Q: The target is an XRE family transcriptional regulator from an unclassified Chryseobacterium.

Target sequence: MIKFKLLEARKRRKYTQEYMAAALYMDISNYSRRENGQIKINRKEWQRLAEVLTIPLEQIYESDDEGFLKDQTMDNHTFGNNSSQNISELQKSIEKLVLEMDKLKEEIHHLKSRNRY

Starting binder: SEEARGIRRIRRRARRIVRDILRAANRAPSTRLKRRILRFFIDIVEDTFKDVENPALRRIKRRMKRILRNAAKLWGVDVDAAVDAN

A: All structures and binding changes here are computed predictions, not measurements.

Q: The first mutant changes the binder's second helix: leucine 33 to valine, arginine 36 to aspartate and phenylalanine 40 to tyrosine. How does it compare with the start?

A: It is predicted to bind worse, so the start remains the reference. The binder shifts, position 33 leaves target Leu69 and Gln72, and position 36 leaves target Phe68. Tyr40 keeps target Val98 but loses Phe4 and Leu7. Added polarity may suit this oily patch poorly, though no swap is isolated.

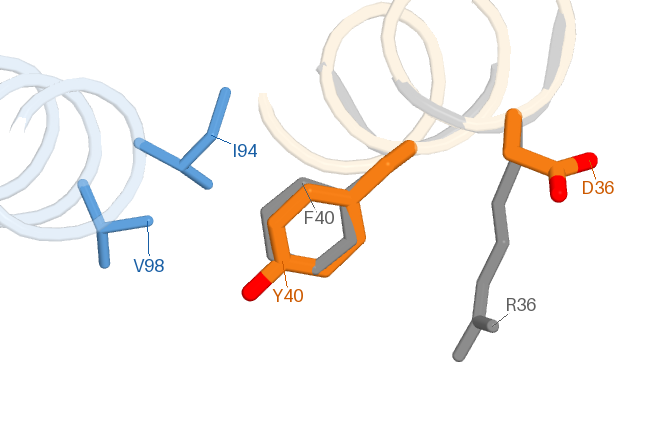
Phenylalanine 40 to tyrosine and arginine 36 to aspartate, with target Ile94 and Val98 and the old binder overlaid on the new pose (old side chains gray, new orange, target blue). In every panel, a dashed line is a polar contact in that particular model; the text follows the consensus of the predictions, so the two can differ.

Q: What about alanine 24 to valine, in the first helix?

A: Predicted binding is about the same, and the reference stays. Alanine only grazes target Leu90, Ser93 and Leu97, while the larger valine rests against them, with no clear benefit here.

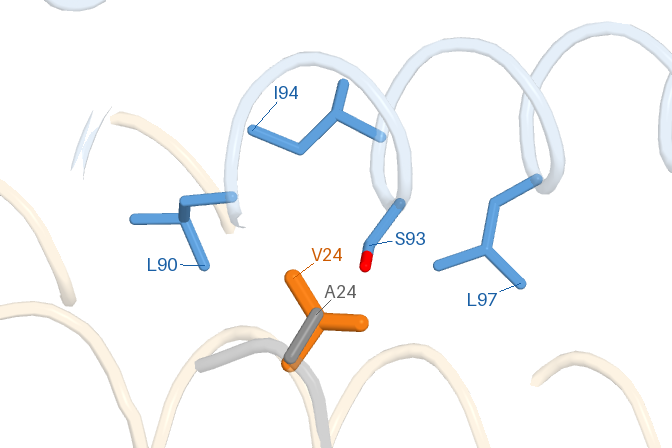
Alanine 24 to valine, with target Leu90, Ser93, Ile94 and Leu97.

Q: And aspartate 20 to glutamate, in the same helix?

A: It is expected to bind about equally well, and is not kept. Both acids lie against target Leu97, which offers neither a charged partner.

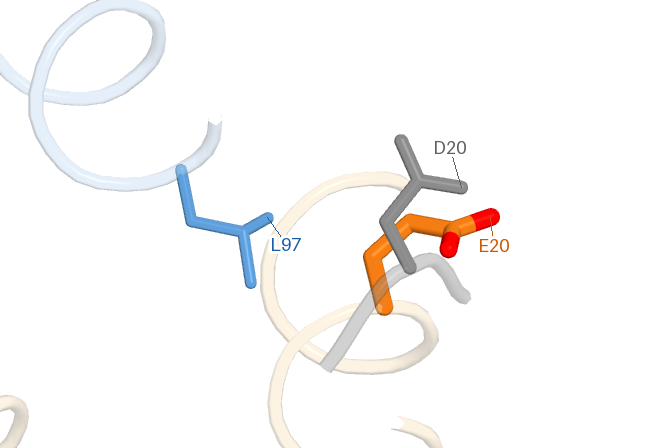
Aspartate 20 to glutamate, beside target Leu97.

Q: What happens with proline 29 to lysine, in a loop, plus leucine 33 to valine and aspartate 43 to leucine?

A: This mutant is predicted to bind more tightly and becomes the reference. Where Asp43 met only target Lys11, Leu43 on the second helix also reaches Glu8 and Arg12, plausibly using their hydrocarbon stems as a nonpolar surface. Val33 retains target Leu69 and Gln72, while Lys29 gives up proline's contact with target Ile87. Binder Arg36 gains a salt bridge to target Glu8. The credit belongs to the combination.

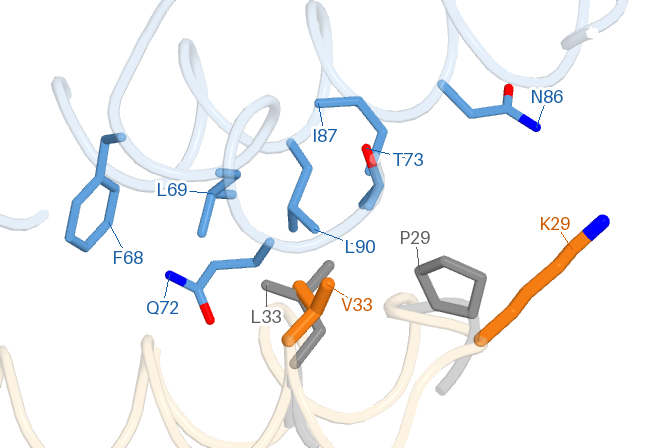
Leucine 33 to valine and proline 29 to lysine, with target residues including Leu69, Gln72, Asn86 and Ile87.

Q: How about alanine 24 to valine, phenylalanine 40 to aspartate and glycine 76 to lysine?

A: The result is expected to be a weaker binder, and is dropped. Phe40 sits among target Phe4, Leu7, Phe68, Ile94 and Val98. Asp40 instead hydrogen-bonds to target Tyr25 and pairs with Arg48. Losing that hydrophobic cluster is the likeliest cause, since Val24 settles against the target as before and loop position 76 makes no lasting contact.

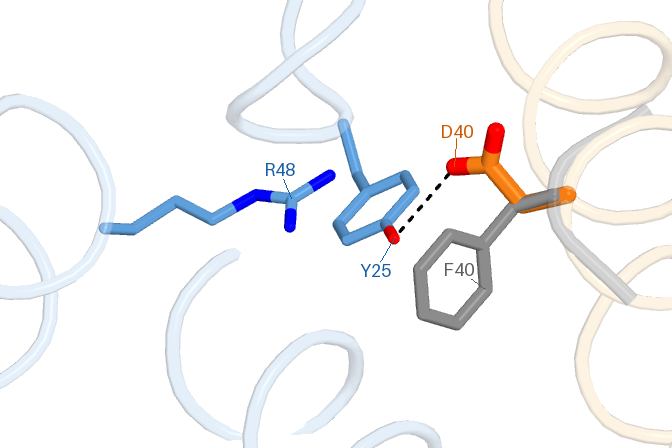
Phenylalanine 40 to aspartate, with target Tyr25 and Arg48 and the old binder overlaid on the new pose.

Q: And isoleucine 7 to serine, aspartate 20 to asparagine and isoleucine 44 to threonine?

A: That is predicted to bind far worse, so the reference holds. First-helix positions 7 and 20 only brush the target, before and after. On the second helix, Ile44 spans target Lys11 and Met101, whereas the smaller, polar threonine keeps only Met101. That may contribute, but the effects cannot be separated.

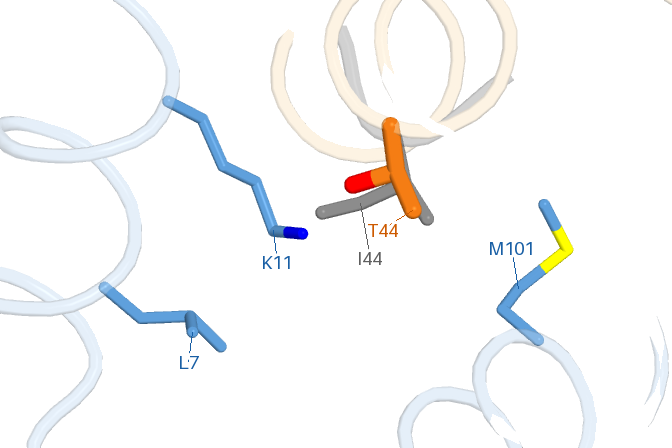
Isoleucine 44 to threonine, with target Leu7, Lys11 and Met101.

Q: What does threonine 48 to valine do, in the second helix?

A: It is predicted to bind much more weakly and is discarded. Valine is similar in size and meets the same target residues, Met101, Leu104 and Lys105. Some contacts fade at the helix's other end, including binder Ile37 with target Leu90. Threonine's hydroxyl may matter, but the local contacts do not explain the drop.

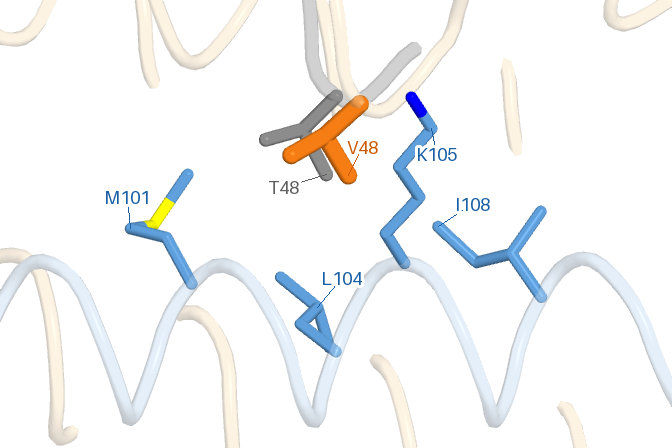
Threonine 48 to valine, with target Met101, Leu104, Lys105 and Ile108.

Q: And isoleucine 37 to leucine, on that helix too?

A: The mutant is expected to be a weaker binder, leaving the reference in place. Isoleucine touches target Leu69, Leu90 and Ile94. Leucine keeps Ile94 and finds Phe68 but loses the others. Both are equally large and oily, so the branching pattern probably matters.

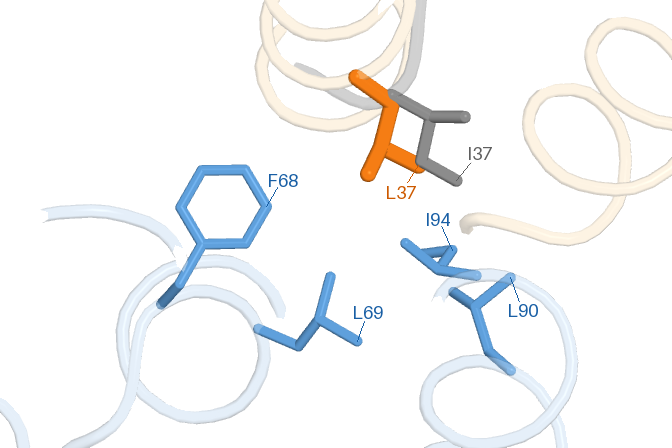
Isoleucine 37 to leucine, with target Phe68, Leu69, Leu90 and Ile94.

Q: How does phenylalanine 41 to tyrosine fare, a turn further along?

A: It is predicted to bind far worse and is set aside. Tyrosine keeps phenylalanine's contacts with target Ile94, Leu97 and Val98, adds Met101 and hydrogen-bonds to the target's backbone. However, binder Ile37 loses target Leu69 and Leu90. Fitting a hydroxyl into this greasy site may disturb the surrounding packing.

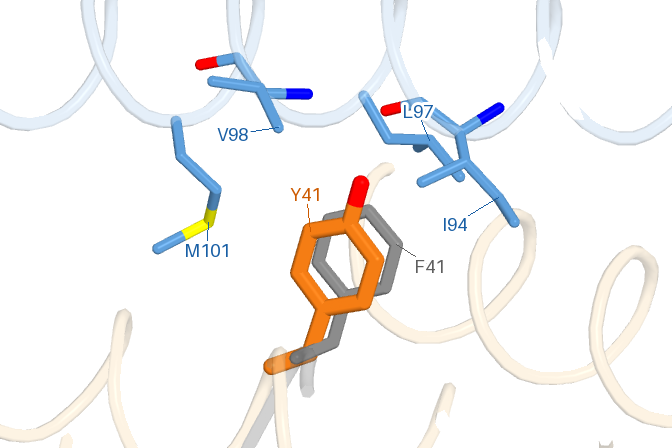
Phenylalanine 41 to tyrosine, with target Ile94, Leu97, Val98 and Met101.

Q: What about glutamate 3 to isoleucine, isoleucine 10 to tyrosine and aspartate 47 to alanine?

A: This is expected to be a much weaker binder, and is not kept. Its placement is too uncertain to read new contacts. In the reference, first-helix Ile10 nestles against target Leu104, Glu107 and Ile108, second-helix Asp47 forms salt bridges with target Lys11 and Lys105, and Glu3 is peripheral. Crowding at 10 or the lost charge at 47 could be responsible.

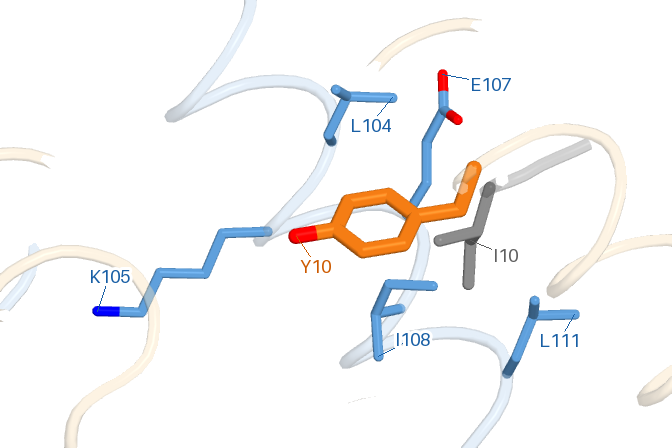
Isoleucine 10 to tyrosine, with target residues including Leu104, Glu107 and Ile108.

Q: And glutamate 2 to aspartate, leucine 43 to phenylalanine and lysine 50 to arginine?

A: The mutant is predicted to bind more weakly, so the reference stands. The shorter Asp2 loses the first helix's salt bridge to target Arg114. Phe43 meets the same residues as leucine. Arg50, in a loop, comes closer than lysine and hydrogen-bonds to target Lys11's backbone, but nears the positive target Lys14 and Lys105. Less attraction and more repulsion could both contribute.

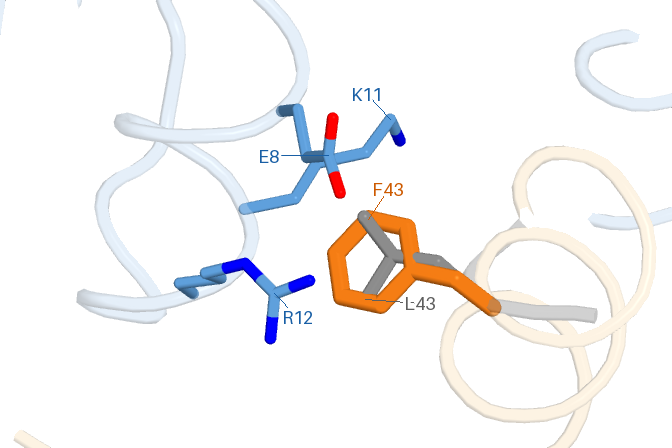
Leucine 43 to phenylalanine, with target Glu8, Lys11 and Arg12.

Q: What comes of arginine 13 to tyrosine, alanine 24 to glutamine and threonine 48 to leucine?

A: It is predicted to bind much worse and is dropped. Tyr13, on the first helix, cannot make arginine's salt bridge to target Glu107. Gln24 reaches target Ser93, Ile94 and Leu97. Leu48 trades target Met101 for Ile108, and binder Asp47 loses its bridge to target Lys105. Blame is uncertain, though the result fits a preference for threonine at 48.

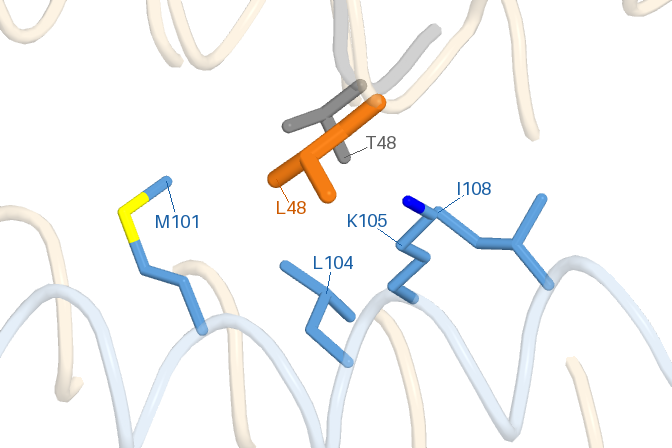
Threonine 48 to leucine, with target Met101, Leu104, Lys105 and Ile108.

Q: How about valine 52 to isoleucine, in the loop after the second helix?

A: It is expected to be a stronger binder and becomes the reference. Valine only skims target Ile108, while isoleucine lies against both Ile108 and Lys112. The extra carbon seems to fill a gap at the interface's edge.

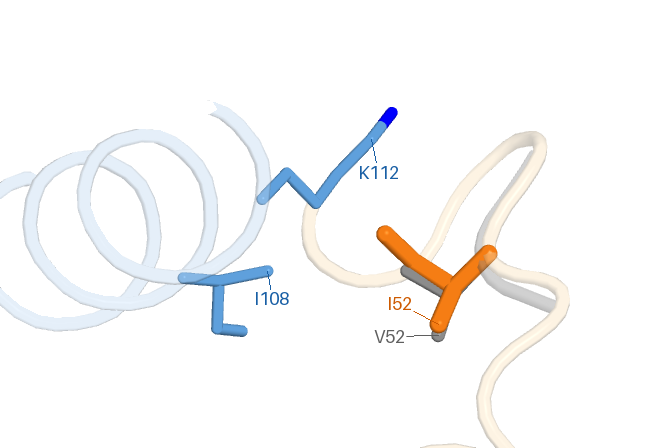
Valine 52 to isoleucine, with target Ile108 and Lys112.

Q: And valine 83 to alanine, in the fourth helix?

A: This one is predicted to bind worse and is not kept. Neither residue has a lasting target contact, though binder Ile52 loses target Lys112. Any effect is presumably indirect, perhaps through the binder's own fold.

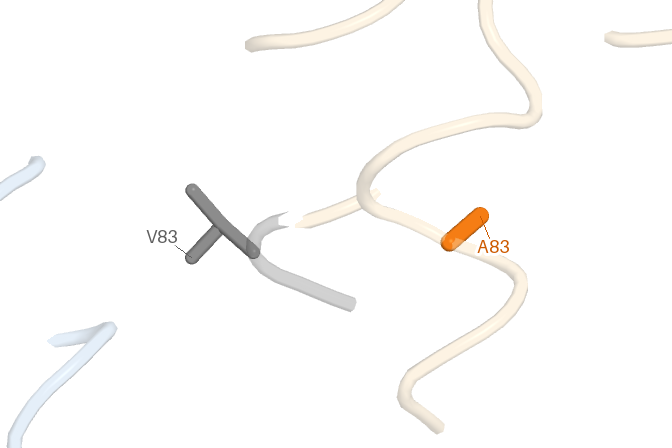
Valine 83 to alanine, with the old binder overlaid on the new pose and no target residue near enough to draw.

Q: What about glutamate 3 to threonine, arginine 9 to lysine and alanine 28 to proline?

A: The mutant is expected to be a far weaker binder, so the reference stays. Thr3 now touches target Leu111 and hydrogen-bonds to Asn115, and loop residue Pro28 closes on target Leu90. But Lys9 loses arginine's salt bridge from the first helix to target Glu107, and the second helix slips off target Leu69. These losses may outweigh the gains.

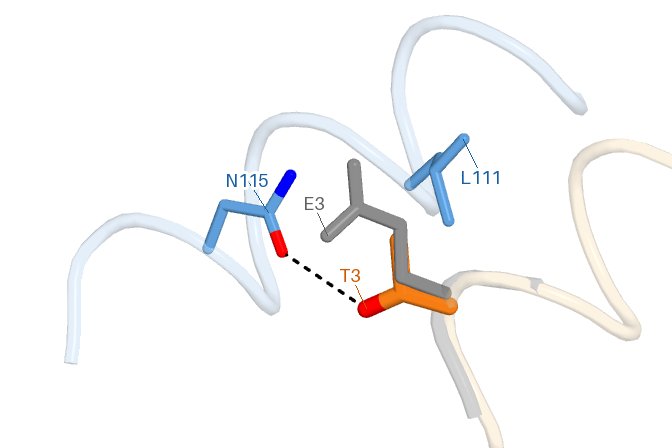
Glutamate 3 to threonine, with target Leu111 and Asn115.

Q: And isoleucine 17 to arginine, in the first helix?

A: It is predicted to bind far more weakly and is discarded. Isoleucine covers target Glu100, Met101 and Leu104. Arginine gains a salt bridge with Glu100 but loses Leu104, and binder Asp20 ends up near the like-charged Glu100. The ion pair apparently cannot replace a snug hydrophobic fit.

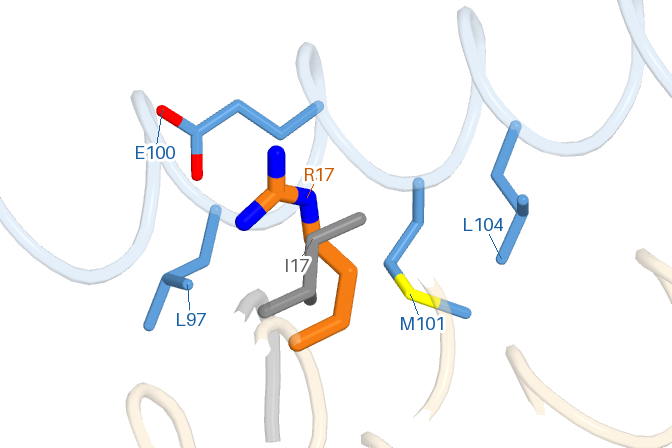
Isoleucine 17 to arginine, with target Leu97, Glu100, Met101 and Leu104.

Q: What does alanine 24 to valine do on the current reference?

A: Here it is predicted to bind better and becomes the reference. Valine turns alanine's glancing contact into firmer packing against target Ser93 and Leu97. Similar packing made no clear difference in the starting binder, so the benefit seems to depend on the swaps adopted since, though the contacts do not show how.

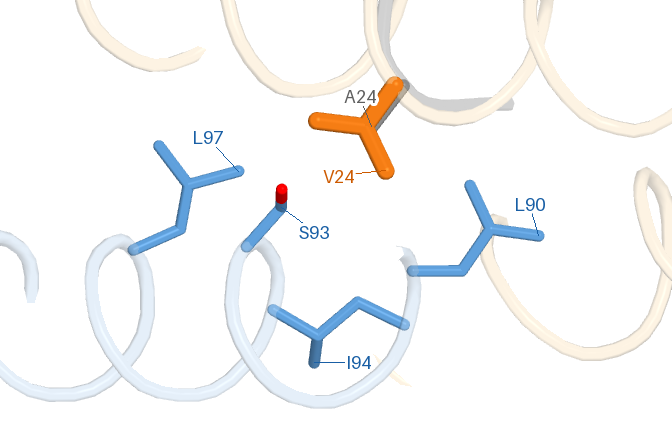
Alanine 24 to valine, with target Leu90, Ser93, Ile94 and Leu97.

Q: And phenylalanine 49 to tyrosine, in the second helix?

A: It is expected to be a weaker binder, and the reference holds. Phenylalanine touches target Leu104 and Ile108, while tyrosine keeps only Ile108. The hydroxyl probably makes the ring a poorer match for this nonpolar surface.

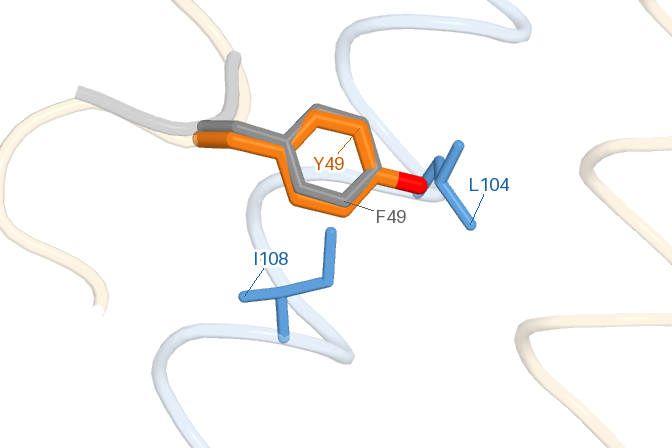
Phenylalanine 49 to tyrosine, with target Leu104 and Ile108.

Q: Which design is best overall?

A: The current reference, predicted to bind far more tightly than the start, with a confidently modelled interface. It carries alanine 24 to valine, proline 29 to lysine, leucine 33 to valine, aspartate 43 to leucine and valine 52 to isoleucine.

Final binder: SEEARGIRRIRRRARRIVRDILRVANRAKSTRVKRRILRFFILIVEDTFKDIENPALRRIKRRMKRILRNAAKLWGVDVDAAVDAN

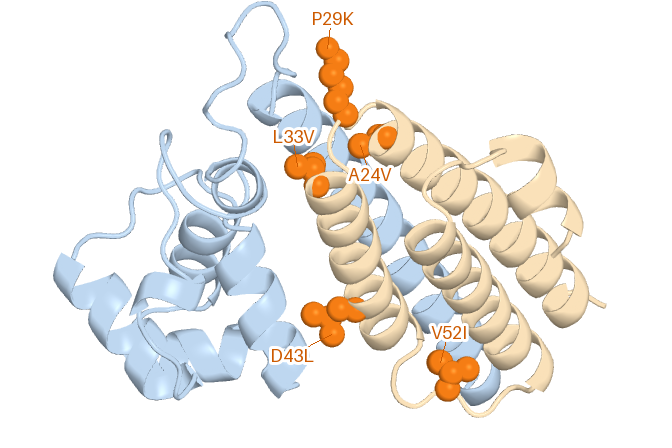
The final complex, with the target pale blue, the binder pale orange and side chains that differ from the start as orange spheres.

Q: What does this target want from a binder?

A: The predictions favor close-fitting nonpolar side chains along the target's helical stripe from Leu90 to Ile108. The binder's first helix supplies Ile10 and Ile17, and its second supplies Ile37, Phe41 and Phe49, with Phe40 also reaching target Phe4, Leu7 and Phe68. Modest added bulk helps at the edges, through Ile52 and, in the later design, Val24. Leu43 is favored together with Lys29 and Val33.

Around that core, the predictions favor keeping Thr48 and the salt bridges, although those were mostly lost in combined mutants. Binder Arg9 and Arg13 pair with target Glu107, Glu2 with Arg114, Arg36 with Glu8, and Asp47 with Lys11 and Lys105.

They disfavor charges at binder positions 17 and 40, tyrosine in place of the interface phenylalanines, leucine at 37 and trimming the distant Val83. Even a swap that preserves size or adds a hydrogen bond can weaken predicted binding.